Exploring nanobody mutations against a helix-turn-helix protein

The target is a helix-turn-helix domain-containing protein from Actinomycetes.

Target sequence: MDELVALYGAGLSIAEVSRKFGIYTRTAAAHLVRRSVSLRQRGLALADTPEAVRLYVSGLTLVEVGLRFGVSQQAVRRAVAAAGVEIRPRGRRAKERLT

Starting nanobody, numbered sequentially along the chain: EVQLVESGGGLVQPGGSLRLSCAASGFKLRKYLMSWVRQAPGKGLEWVSYIIAGGNYANYADSVKGRFTISRDNSKNTLYLQMNSLRAEDTASYYCARGYYAYGGPGVWGQGTLVTVSS

This is the structural model for those sequences.
Amino acid sequence: MDELVALYGAGLSIAEVSRKFGIYTRTAAAHLVRRSVSLRQRGLALADTPEAVRLYVSGLTLVEVGLRFGVSQQAVRRAVAAAGVEIRPRGRRAKERLT
Amino acid sequence: EVQLVESGGGLVQPGGSLRLSCAASGFKLRKYLMSWVRQAPGKGLEWVSYIIAGGNYANYADSVKGRFTISRDNSKNTLYLQMNSLRAEDTASYYCARGYYAYGGPGVWGQGTLVTVSS
């Protein structure tokens, strides 16, 4: 189980760690919490993707959208990209918006 | 070669309907947010609608809500815009686009199809 903690700290998701060790995700999460490892915030809920897309295409940055939903900009980036949105260059707002 | 080709425009009376088509080639339409934008004569571009990938969620400009419906047929790699209750102010060239963000970003736009709403 020390390997489990190390892999999670190296960036593997709880699902990936659970699959590698053949355990339930709740079991892997409980082990991490027992070892005082802070769990990373979960991704953007699928039901929230339409609103995240609307905010992003209206001009908000990935960080700003993430703040609205309490998730990281990477979680927003994954959800918005999965919705088929091409991501703007990092740190830039849309240069031109359609009305 | 990535290409979008619009069709289905024409002359229609107020209150009438048209269905625009946008045939995509060189990419899978189902993987991208797809949009319709329009340009009235002498005016700037106006966003009309988009549909996201991976579902049927669509969004519309207030000026067309309840009258226009965006859809896609992934098996035909084709995007549609059903336009009902047409008004004179809907007269414009209509463009199919990959993505939402405007000029200056990556994107594919068609050549447009003209819709004229006139009595």

All structures and binding outcomes here are computed predictions, and none has been checked by experiment.

We begin with p.Arg98Tyr + p.Tyr103Glu, a predicted loss against the starting design, which is the current lead. In the nanobody's CDR3, Arg98 forms a salt bridge with target Glu86, while Tyr103 grazes target Glu96. The mutations remove a complementary charge and bring two acids close together. Either could hurt, but this candidate has no reliable pose to inspect.

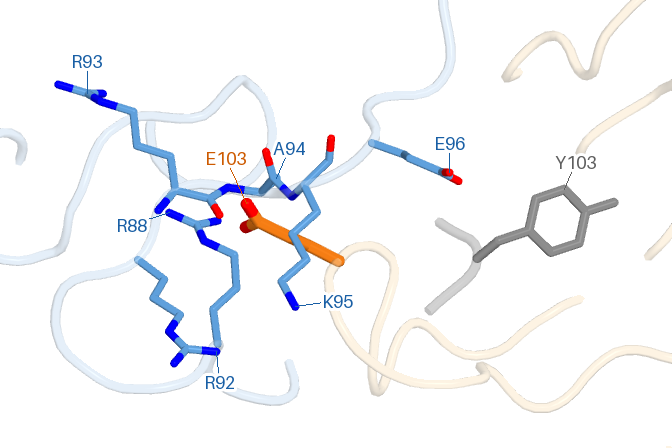
Here p.Tyr103Glu is overlaid on the earlier pose near target Arg88, Lys95 and Glu96, with the old side chain gray, the new one orange and target residues blue. Only one of the repeated predictions is pictured each time, with dashes for its possible hydrogen bonds; the text counts only contacts that most of the models share.

The pair p.Tyr32Asp + p.Gly99Pro is predicted to destabilize the complex. Tyr32 in CDR1 rests against target Glu86, and Gly99 in CDR3 just reaches the same residue. The new pose is uncertain, though aspartate could repel that glutamate and proline could restrict the loop.

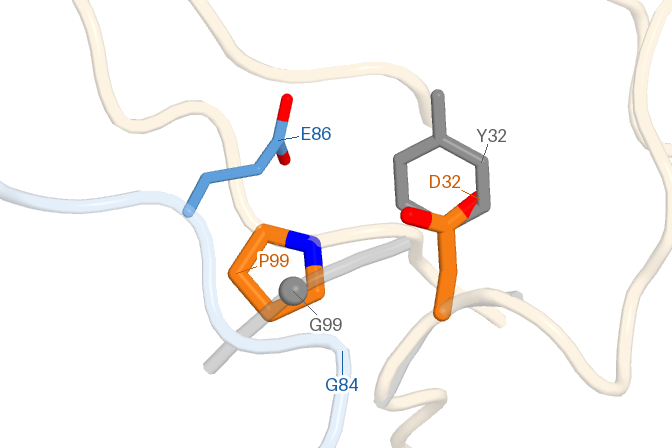
The mutations p.Tyr32Asp + p.Gly99Pro are laid onto the earlier pose by target Gly84 and Glu86.

Next, p.Tyr32Asn + p.Gly99Leu + p.Tyr100Gln is predicted to be damaging. Two positions beside target Glu86 change, and CDR3 gives up the Tyr100 ring that lies against target Val57. Glutamine seems a poorer partner for valine, but with three mutations and no dependable pose, we cannot assign the blame.

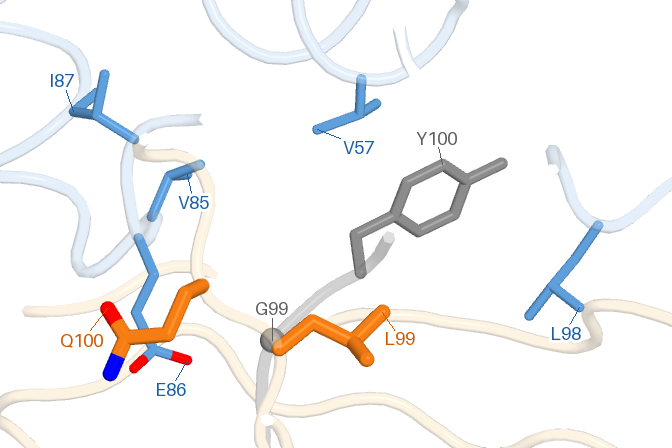
An overlay on the earlier pose shows p.Tyr100Gln and p.Gly99Leu near target Val57, Val85 and Glu86.

With p.Asn59Leu + p.Tyr100Glu + p.Tyr103Phe, we get a predicted loss. Asn59 in CDR2 and Tyr103 make only glancing contacts, with target Arg54 and Glu96 respectively. That leaves suspicion on Tyr100, whose replacement would put a charge against hydrophobic target Val57, although the candidate's placement is unresolved.

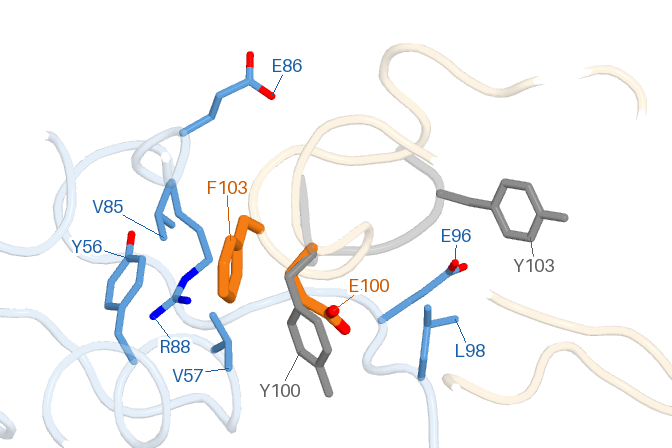
Superimposed on the earlier pose, p.Tyr103Phe and p.Tyr100Glu appear with target Val57, Arg88 and Glu96.

The candidate p.Arg30Ser + p.Tyr101Gly + p.Pro106Ala is predicted to destabilize the complex. Arg30 in CDR1 and Pro106 in CDR3 have no consistent target contact, whereas Tyr101 leans on target Arg88. No trustworthy pose emerges. Glycine at 101 may cost that contact, or it may make CDR3 too flexible.

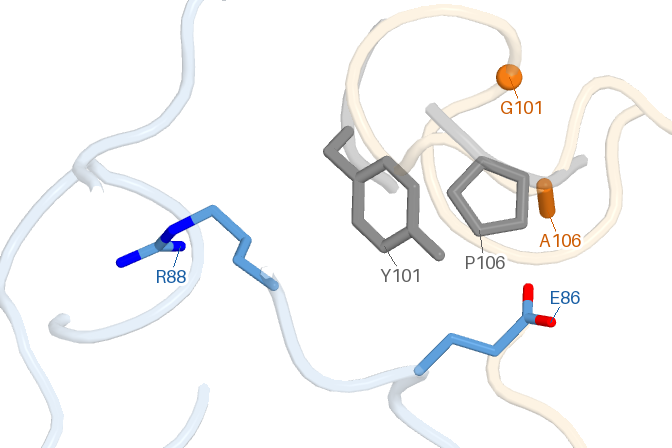
The earlier pose provides the frame for p.Tyr101Gly and p.Pro106Ala near target Glu86 and Arg88.

For p.Ile52Leu + p.Tyr101Gly, the result is a predicted loss, again without a credible pose. Ile52 in CDR2 sits against target Ala83, and leucine keeps its hydrophobic character. Glycine at 101 is the more drastic change and is shared with the previous candidate, which makes it a suspect without isolating it.

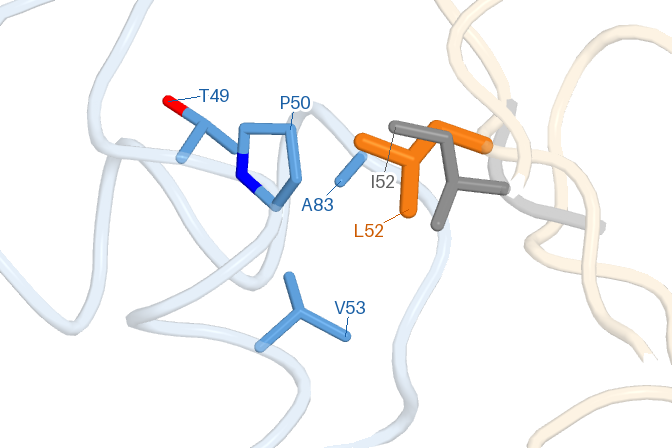
This view shows p.Ile52Leu among target Thr49, Pro50, Val53 and Ala83.

Now p.Tyr32Phe + p.Tyr100Leu + p.Pro106Gly is predicted to be damaging. Phenylalanine keeps a ring for target Glu86 and leucine keeps a hydrophobic partner for target Val57, yet the pose is unreliable. The tyrosine hydroxyls, the shape at 100 or the stiffness of CDR3 could each matter.

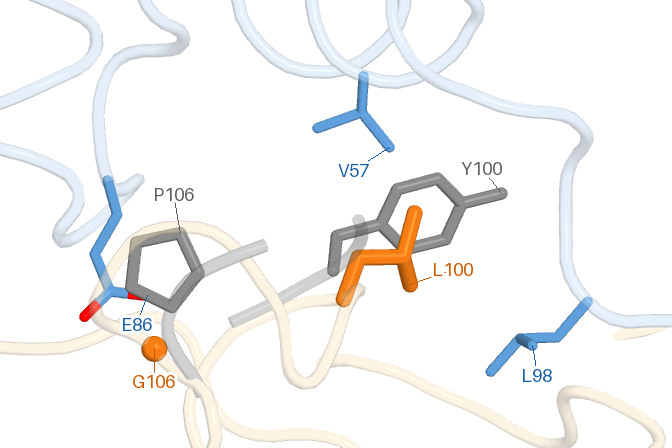
Here p.Tyr100Leu and p.Pro106Gly are shown with target Val57, Glu86 and Leu98.

The combination p.Tyr57Phe + p.Ala102Gly is predicted to be tolerated, with no real change. In CDR2, Phe57 meets target Pro50 just as tyrosine does, so the hydroxyl looks dispensable. In CDR3, position 102 gives up target Leu98 and only brushes Glu96. Its neighbors may compensate: Tyr101 picks up target Leu98, Tyr103 reaches target Arg88, and Tyr100 hydrogen bonds to that arginine. The starting design remains the current lead.

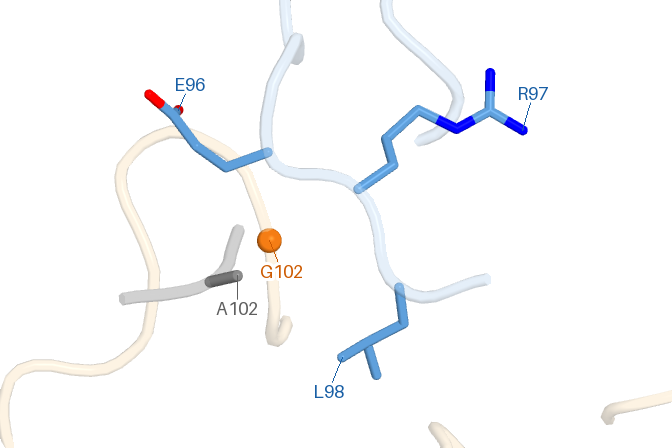
The mutation p.Ala102Gly is seen beside target Glu96, Arg97 and Leu98.

Introducing p.Gly54Ile + p.Gly107Ser brings a predicted gain. Neither glycine has a lasting target contact. Now Ile54 in CDR2 nestles against Leu46, Ala82 and Ala83 on the target's helices, while Ser107 in CDR3 hydrogen bonds to target Glu86. The pose shifts, and Ile52 also reaches target Pro50. Covering a nonpolar patch and giving the acid another partner both plausibly help. This becomes the current lead.

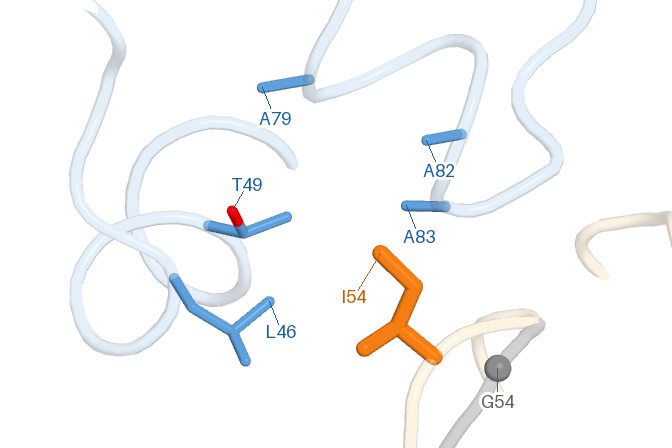
Target Leu46, Thr49, Ala82 and Ala83 are drawn around p.Gly54Ile.

On that background, p.Tyr32Asn + p.Ile54Phe is predicted to destabilize the complex, and the pose becomes uncertain. Phenylalanine may be too bulky for the place isoleucine occupies against target Leu46, Ala82 and Ala83. Losing the Tyr32 ring beside target Glu86 could equally be responsible.

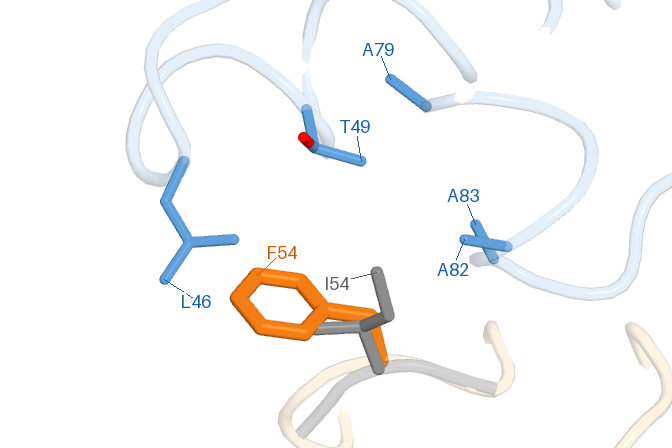
The mutation p.Ile54Phe is shown near target Leu46, Ala82 and Ala83.

The candidate p.Ile52Leu + p.Ala102Gly + p.Pro106Ala is predicted to be advantageous. Leu52 keeps target Pro50 and Ala83 and adds Val53, perhaps because its branching fits better. Gly102 trades faint contacts with target Val57 and Glu96 for a backbone hydrogen bond to Glu96, which Ala106 also skims. Tyr100 gains target Tyr56 and Val85, framework Tyr95 gains target Leu98, and Tyr103 releases target Lys95. Each mutation has appeared before without a gain, so context evidently matters. All three enter the current lead.

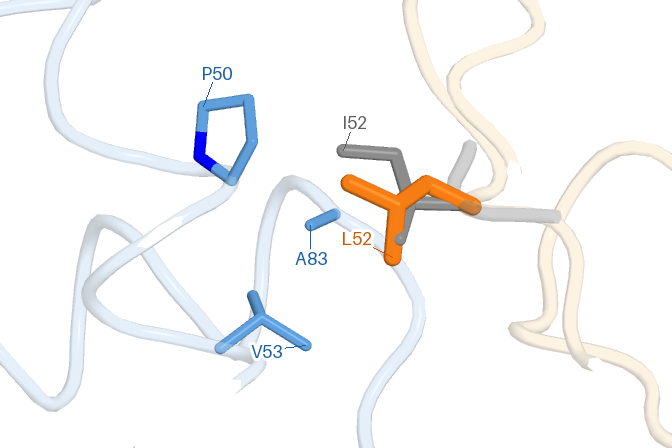
Here p.Ile52Leu appears with target Pro50, Val53 and Ala83.

With p.Tyr50Asp + p.Gly102Lys comes a large predicted loss. Tyr50 in CDR2 covers target Val53 and Val57, but aspartate, short and charged, holds neither. Lys102 loses the backbone bond to target Glu96 and finds no stable partner. Tyr103 picks up target Val57 and Ala94, while Gly104 loses its backbone bond to Ala94, and the Tyr95 contact with target Leu98 and Tyr100 contact with target Tyr56 disappear. Both loops probably contribute.

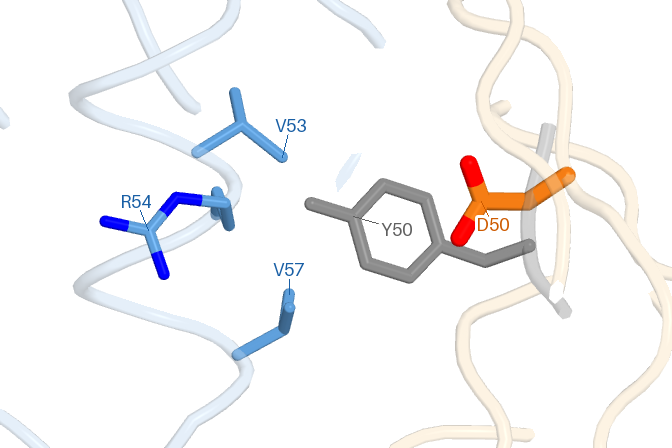
This close-up shows p.Tyr50Asp near target Val53, Arg54 and Val57.

Then p.Leu33Arg + p.Ala106Gly is predicted to be severely damaging. Leu33 in CDR1 lies against target Val85 and forms a backbone hydrogen bond with target Gly84, while Ala106 hardly reaches target Glu96. There is no dependable new pose, but a long, charged arginine seems ill suited to that close, nonpolar setting.

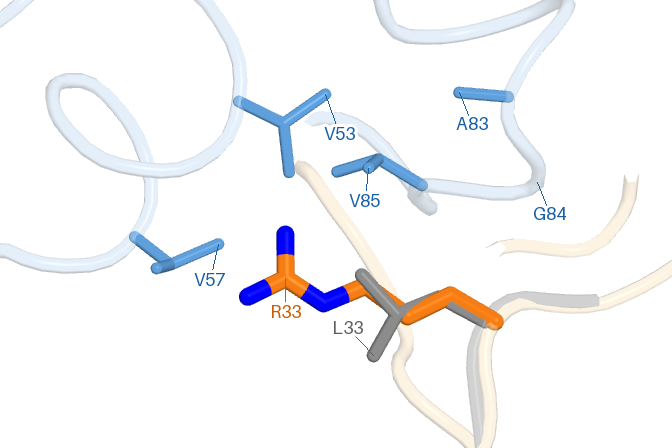
Laid onto the earlier pose, p.Leu33Arg is shown with target Val53, Val57, Gly84 and Val85.

The trio p.Gly99Asn + p.Tyr100Phe + p.Tyr101Thr is predicted to destabilize the complex substantially. Asn99 gains contact with target Val85 and Glu86, including a hydrogen bond to the Glu86 backbone, and position 101 moves from target Glu96 to Val57. But Phe100 keeps none of tyrosine's contacts with target Tyr56, Val57 and Val85, nor its hydrogen bond to Arg88. Tyr32, Tyr50 and Tyr103 also lose target Glu86, Val53 and Gly59, respectively. The Tyr100 hydroxyl may help position its ring, though the neighboring mutations could also displace it.

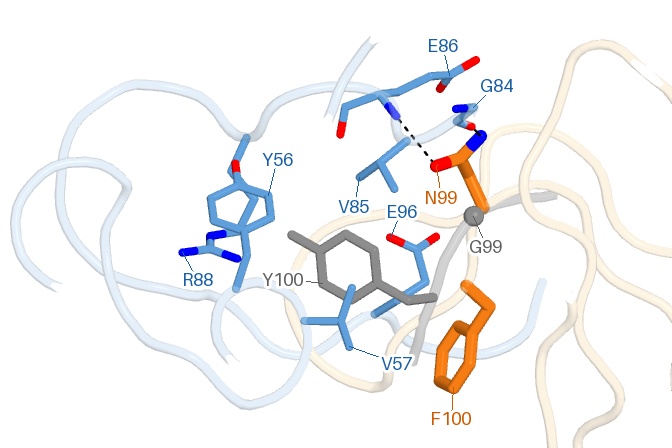
The mutations p.Tyr100Phe and p.Gly99Asn appear among target Tyr56, Val57, Val85, Glu86 and Arg88.

A large predicted loss follows p.Tyr50Trp + p.Ala53Tyr + p.Gly104Asn. In the current lead, Tyr50 covers target Val53 and Val57, while Ala53 in CDR2 and Gly104 in CDR3 make backbone hydrogen bonds with target Ala83 and Ala94, respectively. All three side chains grow, so crowding is a reasonable guess, though the pose is too uncertain to show it.

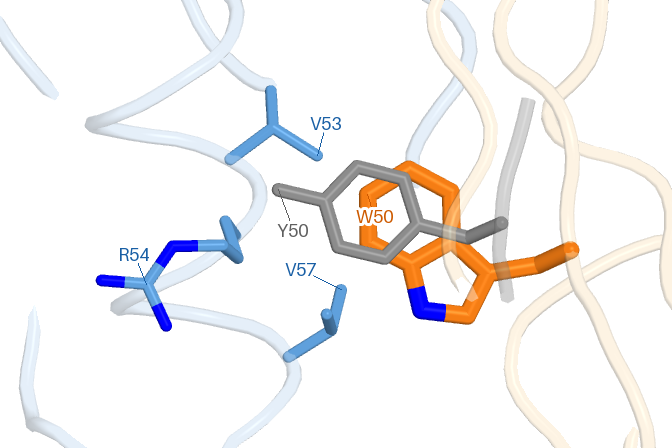
Target Val53, Arg54 and Val57 are shown beside p.Tyr50Trp.

In CDR3, p.Tyr103Arg + p.Gly104Asp + p.Ser107Phe is predicted to be highly damaging. Tyr103 lies against target Ser58, Gly59 and Arg93 and hydrogen bonds to the Ser58 backbone. Arginine there could be repelled by Arg93, aspartate could disturb the backbone bond to target Ala94, and phenylalanine cannot replace serine's bond to target Glu86. Without a reliable pose, these remain possibilities.

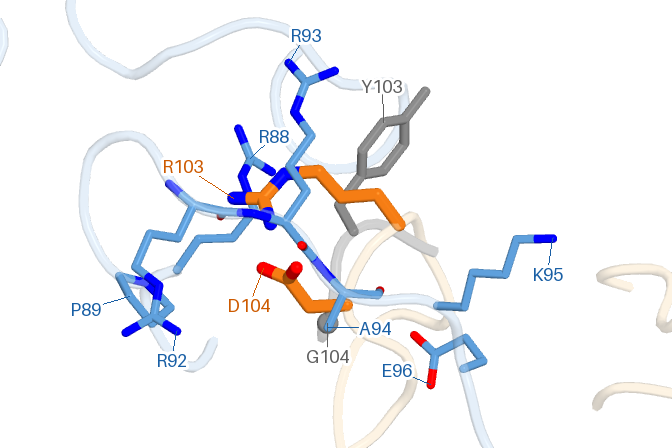
An overlay on the earlier pose places p.Tyr103Arg and p.Gly104Asp near target Arg88, Arg93, Ala94 and Glu96.

For p.Tyr50Phe + p.Ser107His, we see a large predicted loss and no convincing pose. Phenylalanine ought to suit target Val53 and Val57, so the old contacts do not explain why it would hurt. Histidine may be too large to reproduce serine's hydrogen bond to target Glu86, but a role for the Tyr50 hydroxyl cannot be excluded.

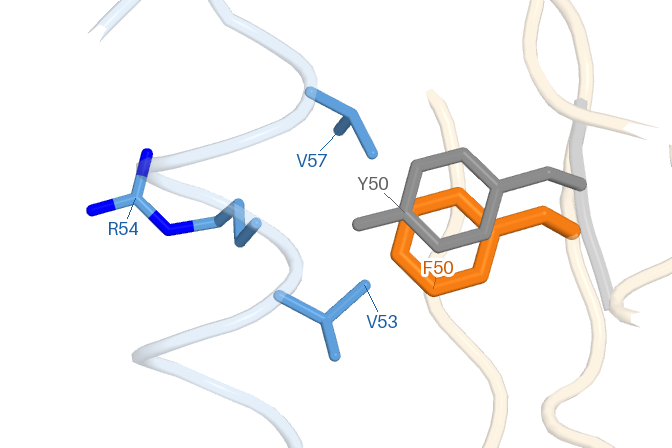
The mutation p.Tyr50Phe is drawn with target Val53, Arg54 and Val57.

The candidate p.Leu29Val + p.Tyr57Phe + p.Tyr101Leu is predicted to stabilize the complex. Position 29 in CDR1 has no persistent target contact before or after, and Phe57 preserves the contact with target Pro50. Leu101 gives up tyrosine's contact with target Glu96, and Tyr100 loses target Tyr56. The contacts therefore do not explain the gain. All three mutations join the current lead.

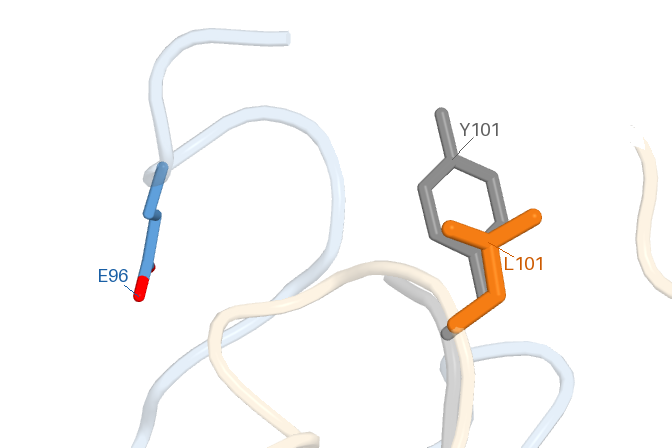
Here p.Tyr101Leu is shown with target Glu96.

That candidate is the best overall, a large predicted gain over the start, with a moderately confident modelled interface. It carries p.Leu29Val + p.Ile52Leu + p.Gly54Ile + p.Tyr57Phe + p.Tyr101Leu + p.Ala102Gly + p.Pro106Ala + p.Gly107Ser.

Final nanobody sequence: EVQLVESGGGLVQPGGSLRLSCAASGFKVRKYLMSWVRQAPGKGLEWVSYILAIGNFANYADSVKGRFTISRDNSKNTLYLQMNSLRAEDTASYYCARGYLGYGGASVWGQGTLVTVSS

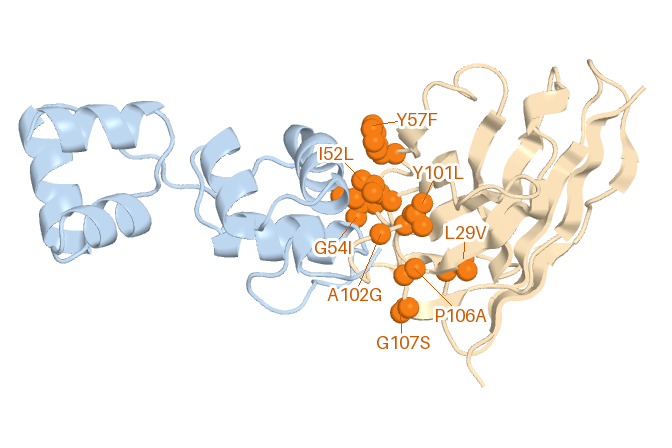
The whole final complex has the target in pale blue, the nanobody in pale orange and the side chains that differ from the start as orange spheres.

So what does this target want? Since no mutation is tested alone, the lessons are inferences. On the target's helices, the predictions favor hydrophobic coverage from CDR2: Tyr50 over Val53 and Val57, Leu52 against Pro50, Val53 and Ala83, Ile54 against Thr49 and Ala83 in the final pose, and an aromatic ring at 57 on Pro50. Nanobody Ala53 and Leu33 hold the backbones of target Ala83 and Gly84, with Leu33 also covering Val85.

Around target Glu86, the predictions favor the nanobody's Arg98 for charge, Ser107 for a compact hydrogen bond and Tyr32 for its ring. They also favor tyrosines that combine surface contact with hydrogen bonding: Tyr100 at target Val57, Val85 and Arg88, and Tyr103 at target Ser58 and Gly59. Position 101 can do without a ring, although leucine is the only replacement that appears in a predicted gain.

They disfavor candidates that put charges against the target's valines or acids beside its glutamates, that add bulk at nanobody positions 53, 99, 102 and 104 or beyond Ile54 and Ser107, or that replace Tyr32, Tyr50 or Tyr100, even with phenylalanine.